# Editing a minibinder against a Thiohalomonas denitrificans protein

The target is the protein required for attachment to host cells from Thiohalomonas denitrificans, possibly a single domain of it: MNQAWILVANGSEARLFRHEGKALSLIEEFAHPDSRRKDQEITSDHSSHRETRSDGTAGKKAYGSFPEPTDPHDFEVDRFARELAHTLDAHRAKNAFSELVVVAPPRFHGRFNKHMTTDLTRCVTRNIEKDYTKVPERDLLGQLAPQLG

The starting binder has 71 residues: QSLIEKIKKFVRKIYYYAFMFLDMVFDFLEENGILDDPEIKVIALEIYLKISREIRKVYRKIMKKLEELEQ

Modelled complex:
């Protein structure tokens, strides 16, 4: 019953693999090109100035006005992380794997962890803080082997 | 030009609220145990992901058209 899967991701793309002995089998690929920042969005996407609004009720931040995301790039990266975590939790719920290795650079790793359910978190056996999304599938297991132990 | 910029900001705000609402509904279902059944969880996630893709597709199409109008 030990089905080990490996997620290799960054803020804009991911690949999901089944680990079978000395081989990896690709299960699914993900892309989220909206995560890339565009120069025109930076210049035209000024944050609202909230200095003129002062709410005198301490700790009541869920009321008056909804905060806008300050960075569209950050919003999209967070969307990708959430959708990826949900996708993996659906596979876990179907008993597709019992062990998960997460391979992602530190910032995306943190965002993915934020969106994992408790049940999914319990499946994680190894965290590798590297961006291996550009490593060809045939080379990936060799790249990972020292860290999989 | 100024009008198009205001419309783009409004469309982006709607885009963000659409995802906030989608997340609120999904989180409500999860917090209340509705998604504890694996079959229901899979269906709910498939719907969630489909809605997410449609929201982004519509947003991109609208923003592309608005950017063309600025030309």
């Amino acid at each position: 019953m030990n089905q080990a899967w490996i997620l290799v991701a960054n803020g804009s793309e991911a690949r999901l693999f089944r680990h079978e002995g000395k081989a990896l089998s690709l299960i699914e690929e993900f892309a989220h090109p909206d995560s890339r920042r565009k120069d025109q969005e930076i210049t035209s996407d000024h944050s609202s100035h909230r200095e003129t609004r002062s709410d005198g009720t301490a700790g009541k931040k869920a009321y008056g006005s909804f905060p806008e995301p300050t960075d569209p790039h950050d919003f999209e990266v967070d969307r990708f992380a959430r959708e990826l975590a949900h996708t993996l939790d659906a596979h876990r719920a179907k008993n597709a794997f019992s062990e998960l290795v997460v391979v992602a650079p530190p910032r995306f790793h943190g965002r993915f962890n934020k969106h994992m359910t408790t049940d999914l978190t319990r499946c994680v056996t190894r965290n590798i803080e590297k961006d291996y999304t550009k490593v060809p599938e045939r080379d990936l297991l060799g790249q990972l082997a020292p860290q999989l132990g | 030009q100024s009008l198009i910029e205001k419309i783009k900001k409004f469309v982006r705000k709607i885009y963000y609220y659409a995802f906030m609402f989608l997340d609120m509904v999904f989180d409500f279902l999860e917090e209340n145990g509705i998604l504890d059944d694996p079959e229901i969880k899979v269906i709910a996630l498939e719907i969630y992901l489909k809605i997410s893709r449609e929201i982004r597709k519509v947003y991109r199409k609208i923003m592309k058209k608005l950017e063309e109008l600025e030309q």

The site follows a target helix bearing F75, R79, R82, E83, H86, T87, D89, A93 and K94, with H32 and D34 nearby. Two binder helices face it. All structures and outcomes here are computed, with no experimental check. Each round edits the parent, the best design so far.

## Round 1: F19W + M20Y + L45Q

Problem: Predict the effect of F19W + M20Y + L45Q on complex formation.

Solution: It is predicted to be strongly disfavoured. On binder helix 1, W19 keeps phenylalanine's contacts with target F75 and R79, while Y20 moves from target F66 to P67. On helix 2, Q45 hydrogen-bonds to target D89 and the A90 backbone, giving up leucine's packing against H86 and T87. Lost nonpolar contact may matter, but no edit is isolated.

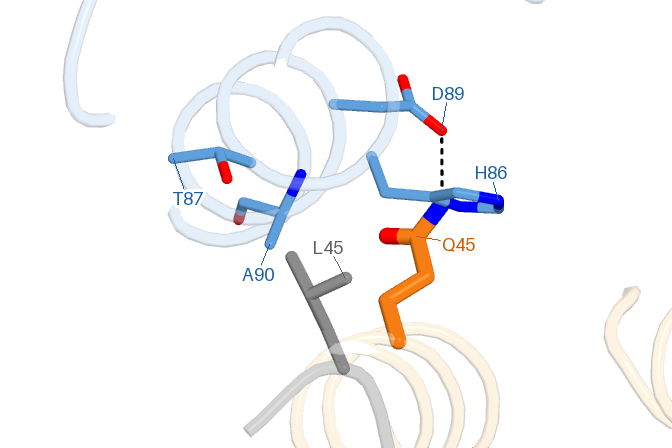
L45Q beside target H86, T87, D89 and A90, with the old side chain gray, the new orange and target residues blue. In every panel, a dashed line is a polar contact in that particular model; a bond that most other predictions lack is treated as absent in the text.

## Round 2: Y16Q

Problem: Does binding survive Y16Q intact?

Solution: Yes, and it is predicted to improve. On helix 1, glutamine lies against target P69 and F75 just as tyrosine did, so the ring seems dispensable. Elsewhere, binder E46 gains a salt bridge to target K94 while binder K13 loses one to target E68. The contacts leave the gain unexplained. Y16Q is carried forward.

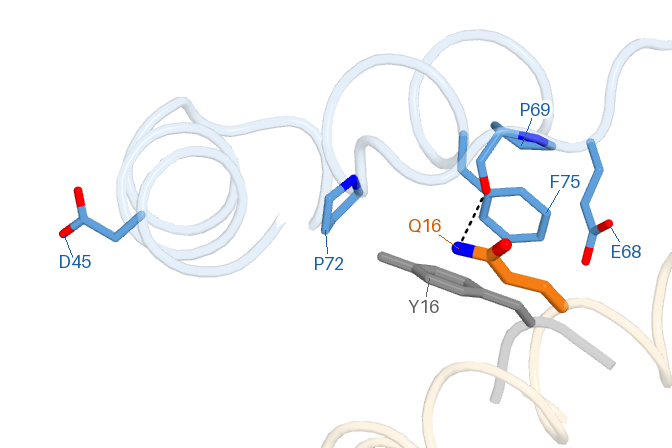
Y16Q near target P69, P72 and F75.

## Round 3: M20Q + D23V + L45F

Problem: True or false: M20Q + D23V + L45F would cost the binder some binding.

Solution: True; the predicted loss is large, and the binder cannot be placed reliably. In the parent, M20 has no consistent partner, D23 on helix 1 pairs with target R79 and R82, and L45 rests against target H86, D89 and A90. Removing the charge or crowding position 45 could each be responsible.

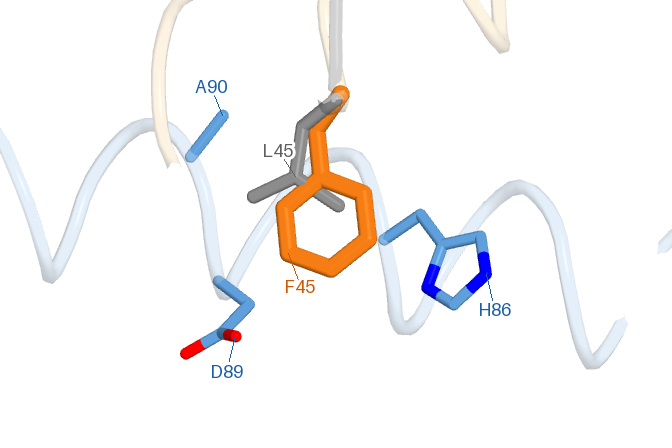
L45F laid onto the parent's pose, with target H86, D89 and A90.

## Round 4: K41Y + I43K + E67D

Problem: How does K41Y + I43K + E67D affect complex formation?

Solution: It is predicted to be favoured. On helix 2, K41 paired with target D89 but sat near the like-charged R92. Y41 hydrogen-bonds to D89 and lies against D89 and A93, plausibly adding surface while relieving repulsion. Binder position 43 has no steady partner either way, and D67 only grazes target K38. Credit cannot be divided, and all three edits are carried forward.

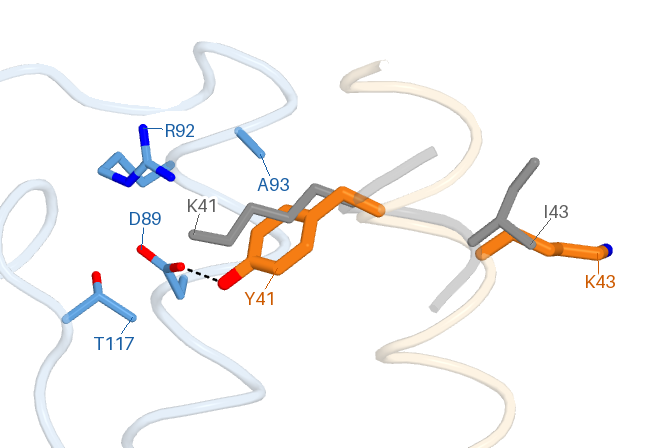
K41Y + I43K, with target D89, R92 and A93.

## Round 5: D23I

Problem: Is binding intact after D23I?

Solution: No, it is predicted to weaken sharply. Isoleucine still touches target R82, but aspartate's salt bridges to R79 and R82 vanish and the binder shifts. This lone edit suggests that the two arginines need a negative partner here.

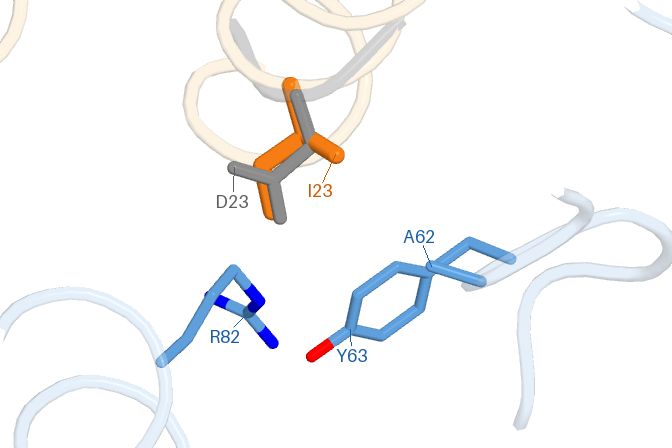
D23I near target R82, with the old binder laid onto the new pose.

## Round 6: F19D

Problem: True or false: F19D would cost some binding.

Solution: True; much predicted binding is lost. Phenylalanine lay against target F75 and R79. Aspartate still touches F75 and forms salt bridges with R79 and R82, but binder D23 and Y48 lose their bonds to R79, and binder R56 loses target E83. The new charge may merely compete with existing partners while sacrificing the ring's packing.

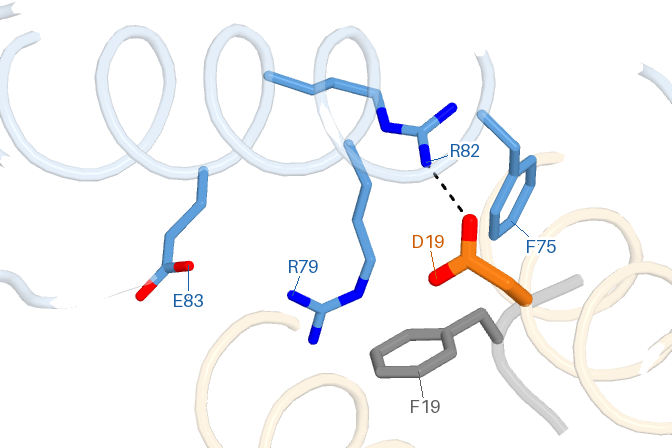
F19D among target F75, R79, R82 and E83.

## Round 7: F19H + I40V + R60Q

Problem: Predict the effect of F19H + I40V + R60Q on complex formation.

Solution: It is predicted to be disfavoured. H19 keeps the contacts with target F75 and R79, though with a more polar ring. On helix 2, position 40 stays unpartnered, and Q60 reduces arginine's salt bridge with target D34 to a hydrogen bond. Either change in contact chemistry could account for the decline.

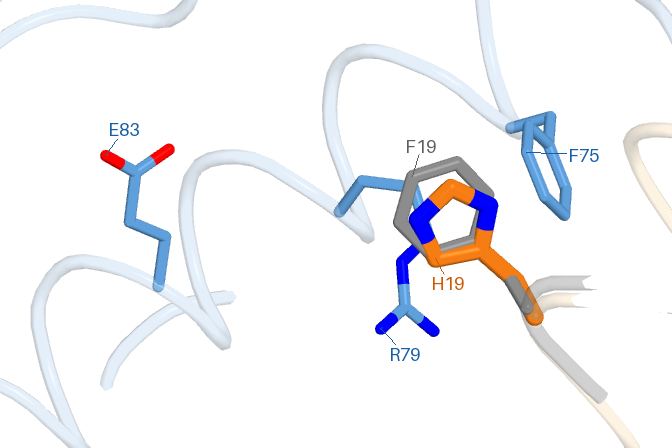
F19H beside target F75, R79 and E83.

## Round 8: D23E + L49I + R60K

Problem: Does binding survive D23E + L49I + R60K intact?

Solution: No, predicted binding falls steeply. E23 pairs with target R82 but no longer R79. On helix 2, L49 spanned target E83, H86 and T87, whereas isoleucine misses E83. K60 lets go of target D34. Each edit preserves chemical class yet drops a partner, so geometry probably matters, although no single cause is established.

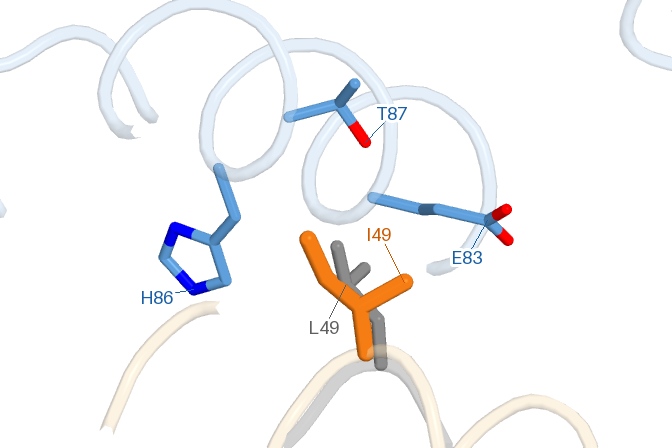
L49I against target E83, H86 and T87.

## Round 9: L49W + R56A + D67E

Problem: True or false: L49W + R56A + D67E would sacrifice some binding.

Solution: True, and the modelled loss is large. W49 keeps target E83 and H86 but misses T87. On helix 2, R56A removes a salt bridge to target E83 and packing against H32 and D34. Binder E67 approaches the like-charged target E41. All three could contribute.

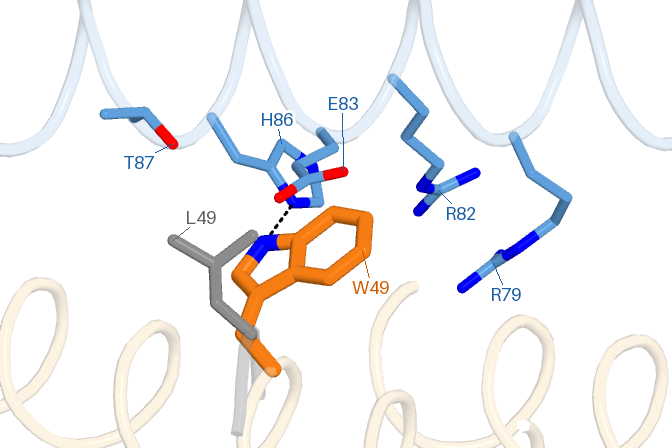
L49W with target E83, H86 and T87.

## Round 10: L49F

Problem: What does L49F do to complex formation?

Solution: It is predicted to be strongly disfavoured. Like tryptophan, phenylalanine touches target E83 and H86 but loses T87. Further along, binder V42, L45 and E46 lose target A93, D89 and K94, respectively. A rigid ring may seat the helix less well than leucine does.

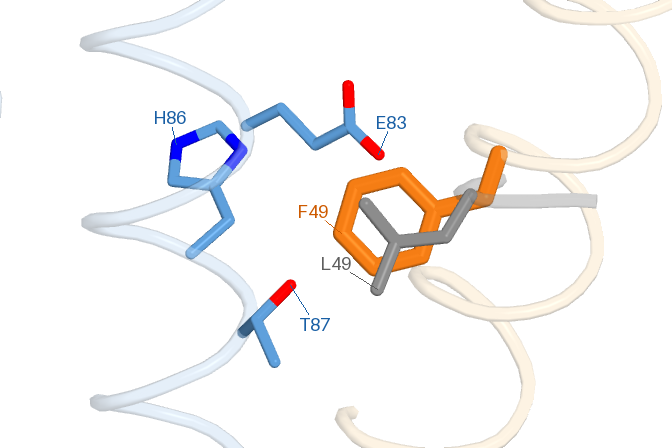
L49F against target E83, H86 and T87.

## Round 11: L49S

Problem: Does binding come through L49S intact?

Solution: No, it is predicted to weaken greatly. Small, polar serine holds none of leucine's three target partners, and binder V42, L45 and E46 lose the same contacts as with phenylalanine. Reducing bulk appears to be no remedy.

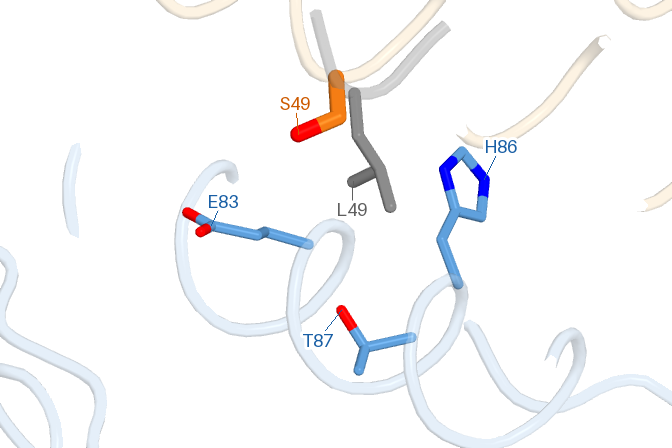
L49S facing target E83, H86 and T87.

## Round 12: L49A

Problem: True or false: L49A would cost some binding.

Solution: True; the predicted cost is heavy. Alanine is nonpolar and suits helices, yet it too loses target E83, H86 and T87, with no other contact changes apparent. This suggests that leucine's own packing matters.

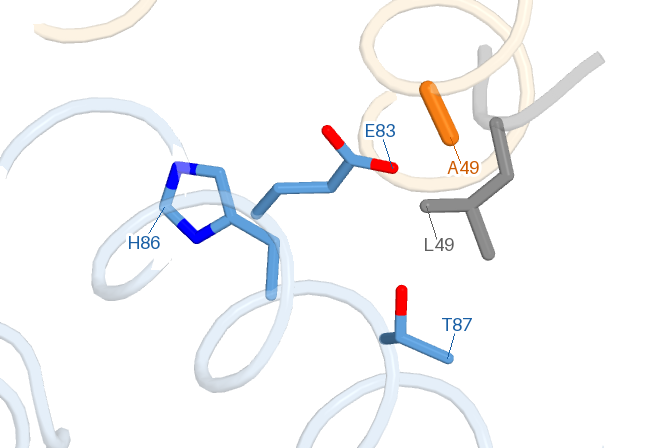
L49A facing target E83, H86 and T87.

## Round 13: V42E

Problem: Predict the effect of V42E on complex formation.

Solution: It is predicted to be essentially unaffected. On helix 2, valine touched target A93 and K94. Glutamate drops A93 and forms a salt bridge with K94. The binder shifts, its E39 replaces E46 as a partner of K94, and its L45 loses target D89 and A90. Gains and losses seem to cancel, and the parent stays.

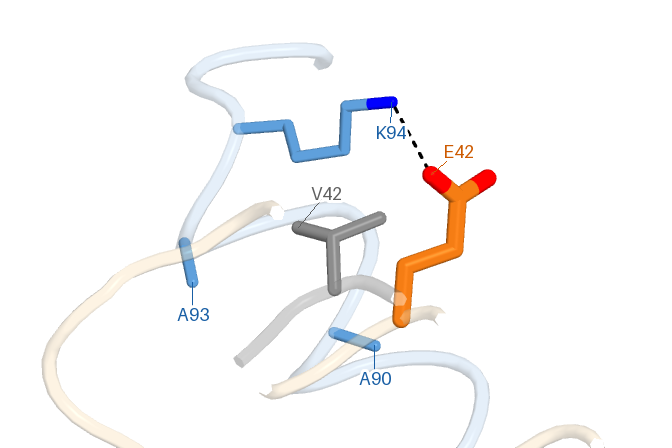
V42E near target A90, A93 and K94.

## Round 14: S52H

Problem: Does binding survive S52H intact?

Solution: No, it is predicted to weaken. Serine on helix 2 only brushes target E83. Histidine presses against R79 and E83 and hydrogen-bonds to R79. These added contacts do not explain the decline, though crowding among the charged residues is possible.

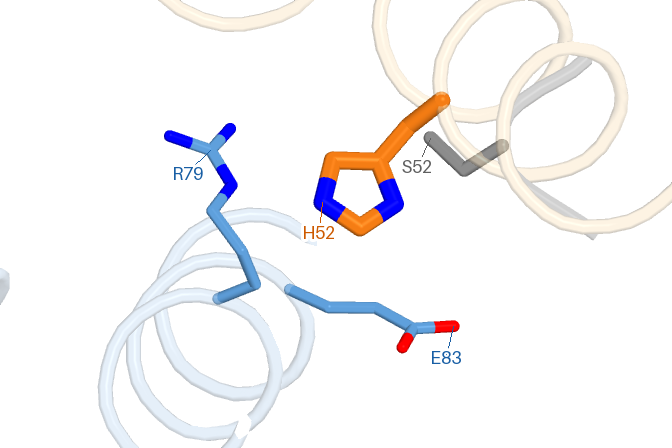
S52H beside target R79 and E83.

## Round 15: K9R + R12M + L49Y

Problem: True or false: K9R + R12M + L49Y would cost some binding.

Solution: True; predicted binding drops markedly. On helix 1, R9 newly reaches target T43, and M12 keeps arginine's contact with target P72. Y49 hydrogen-bonds to target T87 and the E83 backbone but loses H86, and the binder shifts. Earlier rounds make position 49 the likely cause, without isolating it here.

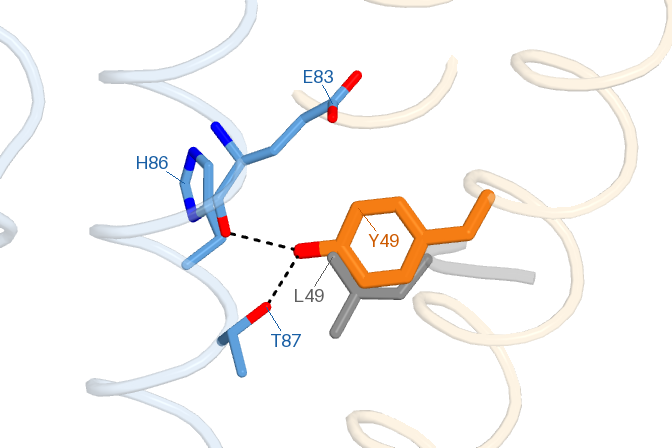
L49Y with target E83, H86 and T87.

## Round 16: D67T

Problem: How does D67T affect complex formation?

Solution: It is predicted to remain about the same. Near the end of helix 2, threonine gives up aspartate's glancing contact with target K38, which apparently contributes little. The parent stays.

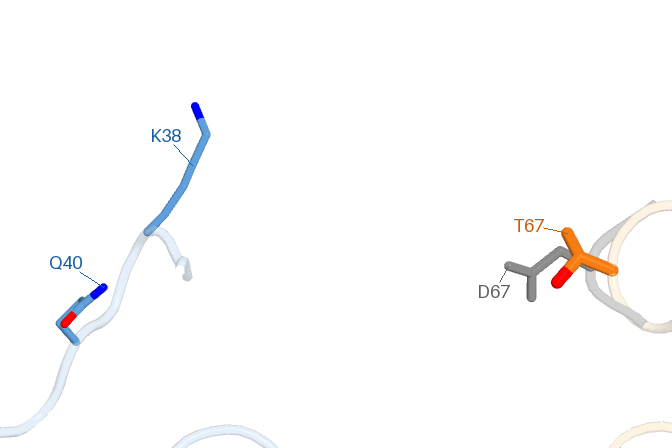
D67T near target K38 and Q40.

## The best design

The best design comes from round 4 and carries Y16Q + K41Y + I43K + E67D. Its interface is modelled with confidence, and it is predicted to bind better than the start.

Its sequence is: QSLIEKIKKFVRKIYQYAFMFLDMVFDFLEENGILDDPEIYVKALEIYLKISREIRKVYRKIMKKLDELEQ

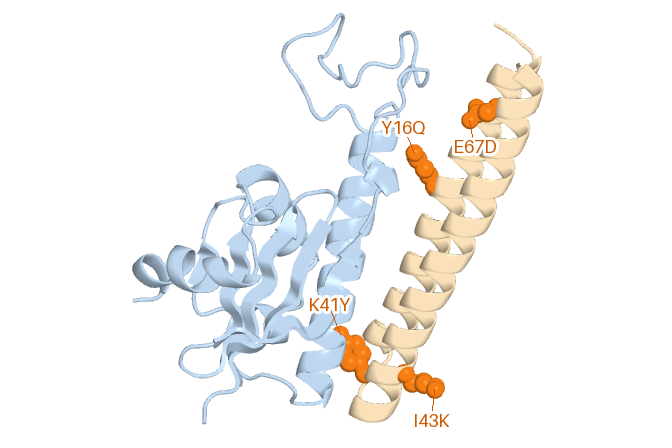
The final complex, with the target pale blue, the binder pale orange and side chains that differ from the start as orange spheres.

## What this target wants

On binder helix 1, the predictions favor phenylalanine at 19 against target F75 and R79, and aspartate at 23 pairing with R79 and R82. Glutamine is preferred to tyrosine at 16.

On helix 2, they favor leucine at 49, the only residue tried that spans target E83, H86 and T87, and serine over histidine at 52. With less certainty, because these positions changed only in combination, they favor binder Y41 at target D89, L45 at H86 and A90, R56 at E83, and R60 at D34. Binder positions 42 and 67 tolerate some change.

The predictions argue against shrinking L49 or replacing it with a ring, removing the charge at 23, and trading the ring at 19 for an acid. An extra hydrogen bond or salt bridge does not by itself improve predicted binding, especially when existing contacts are displaced.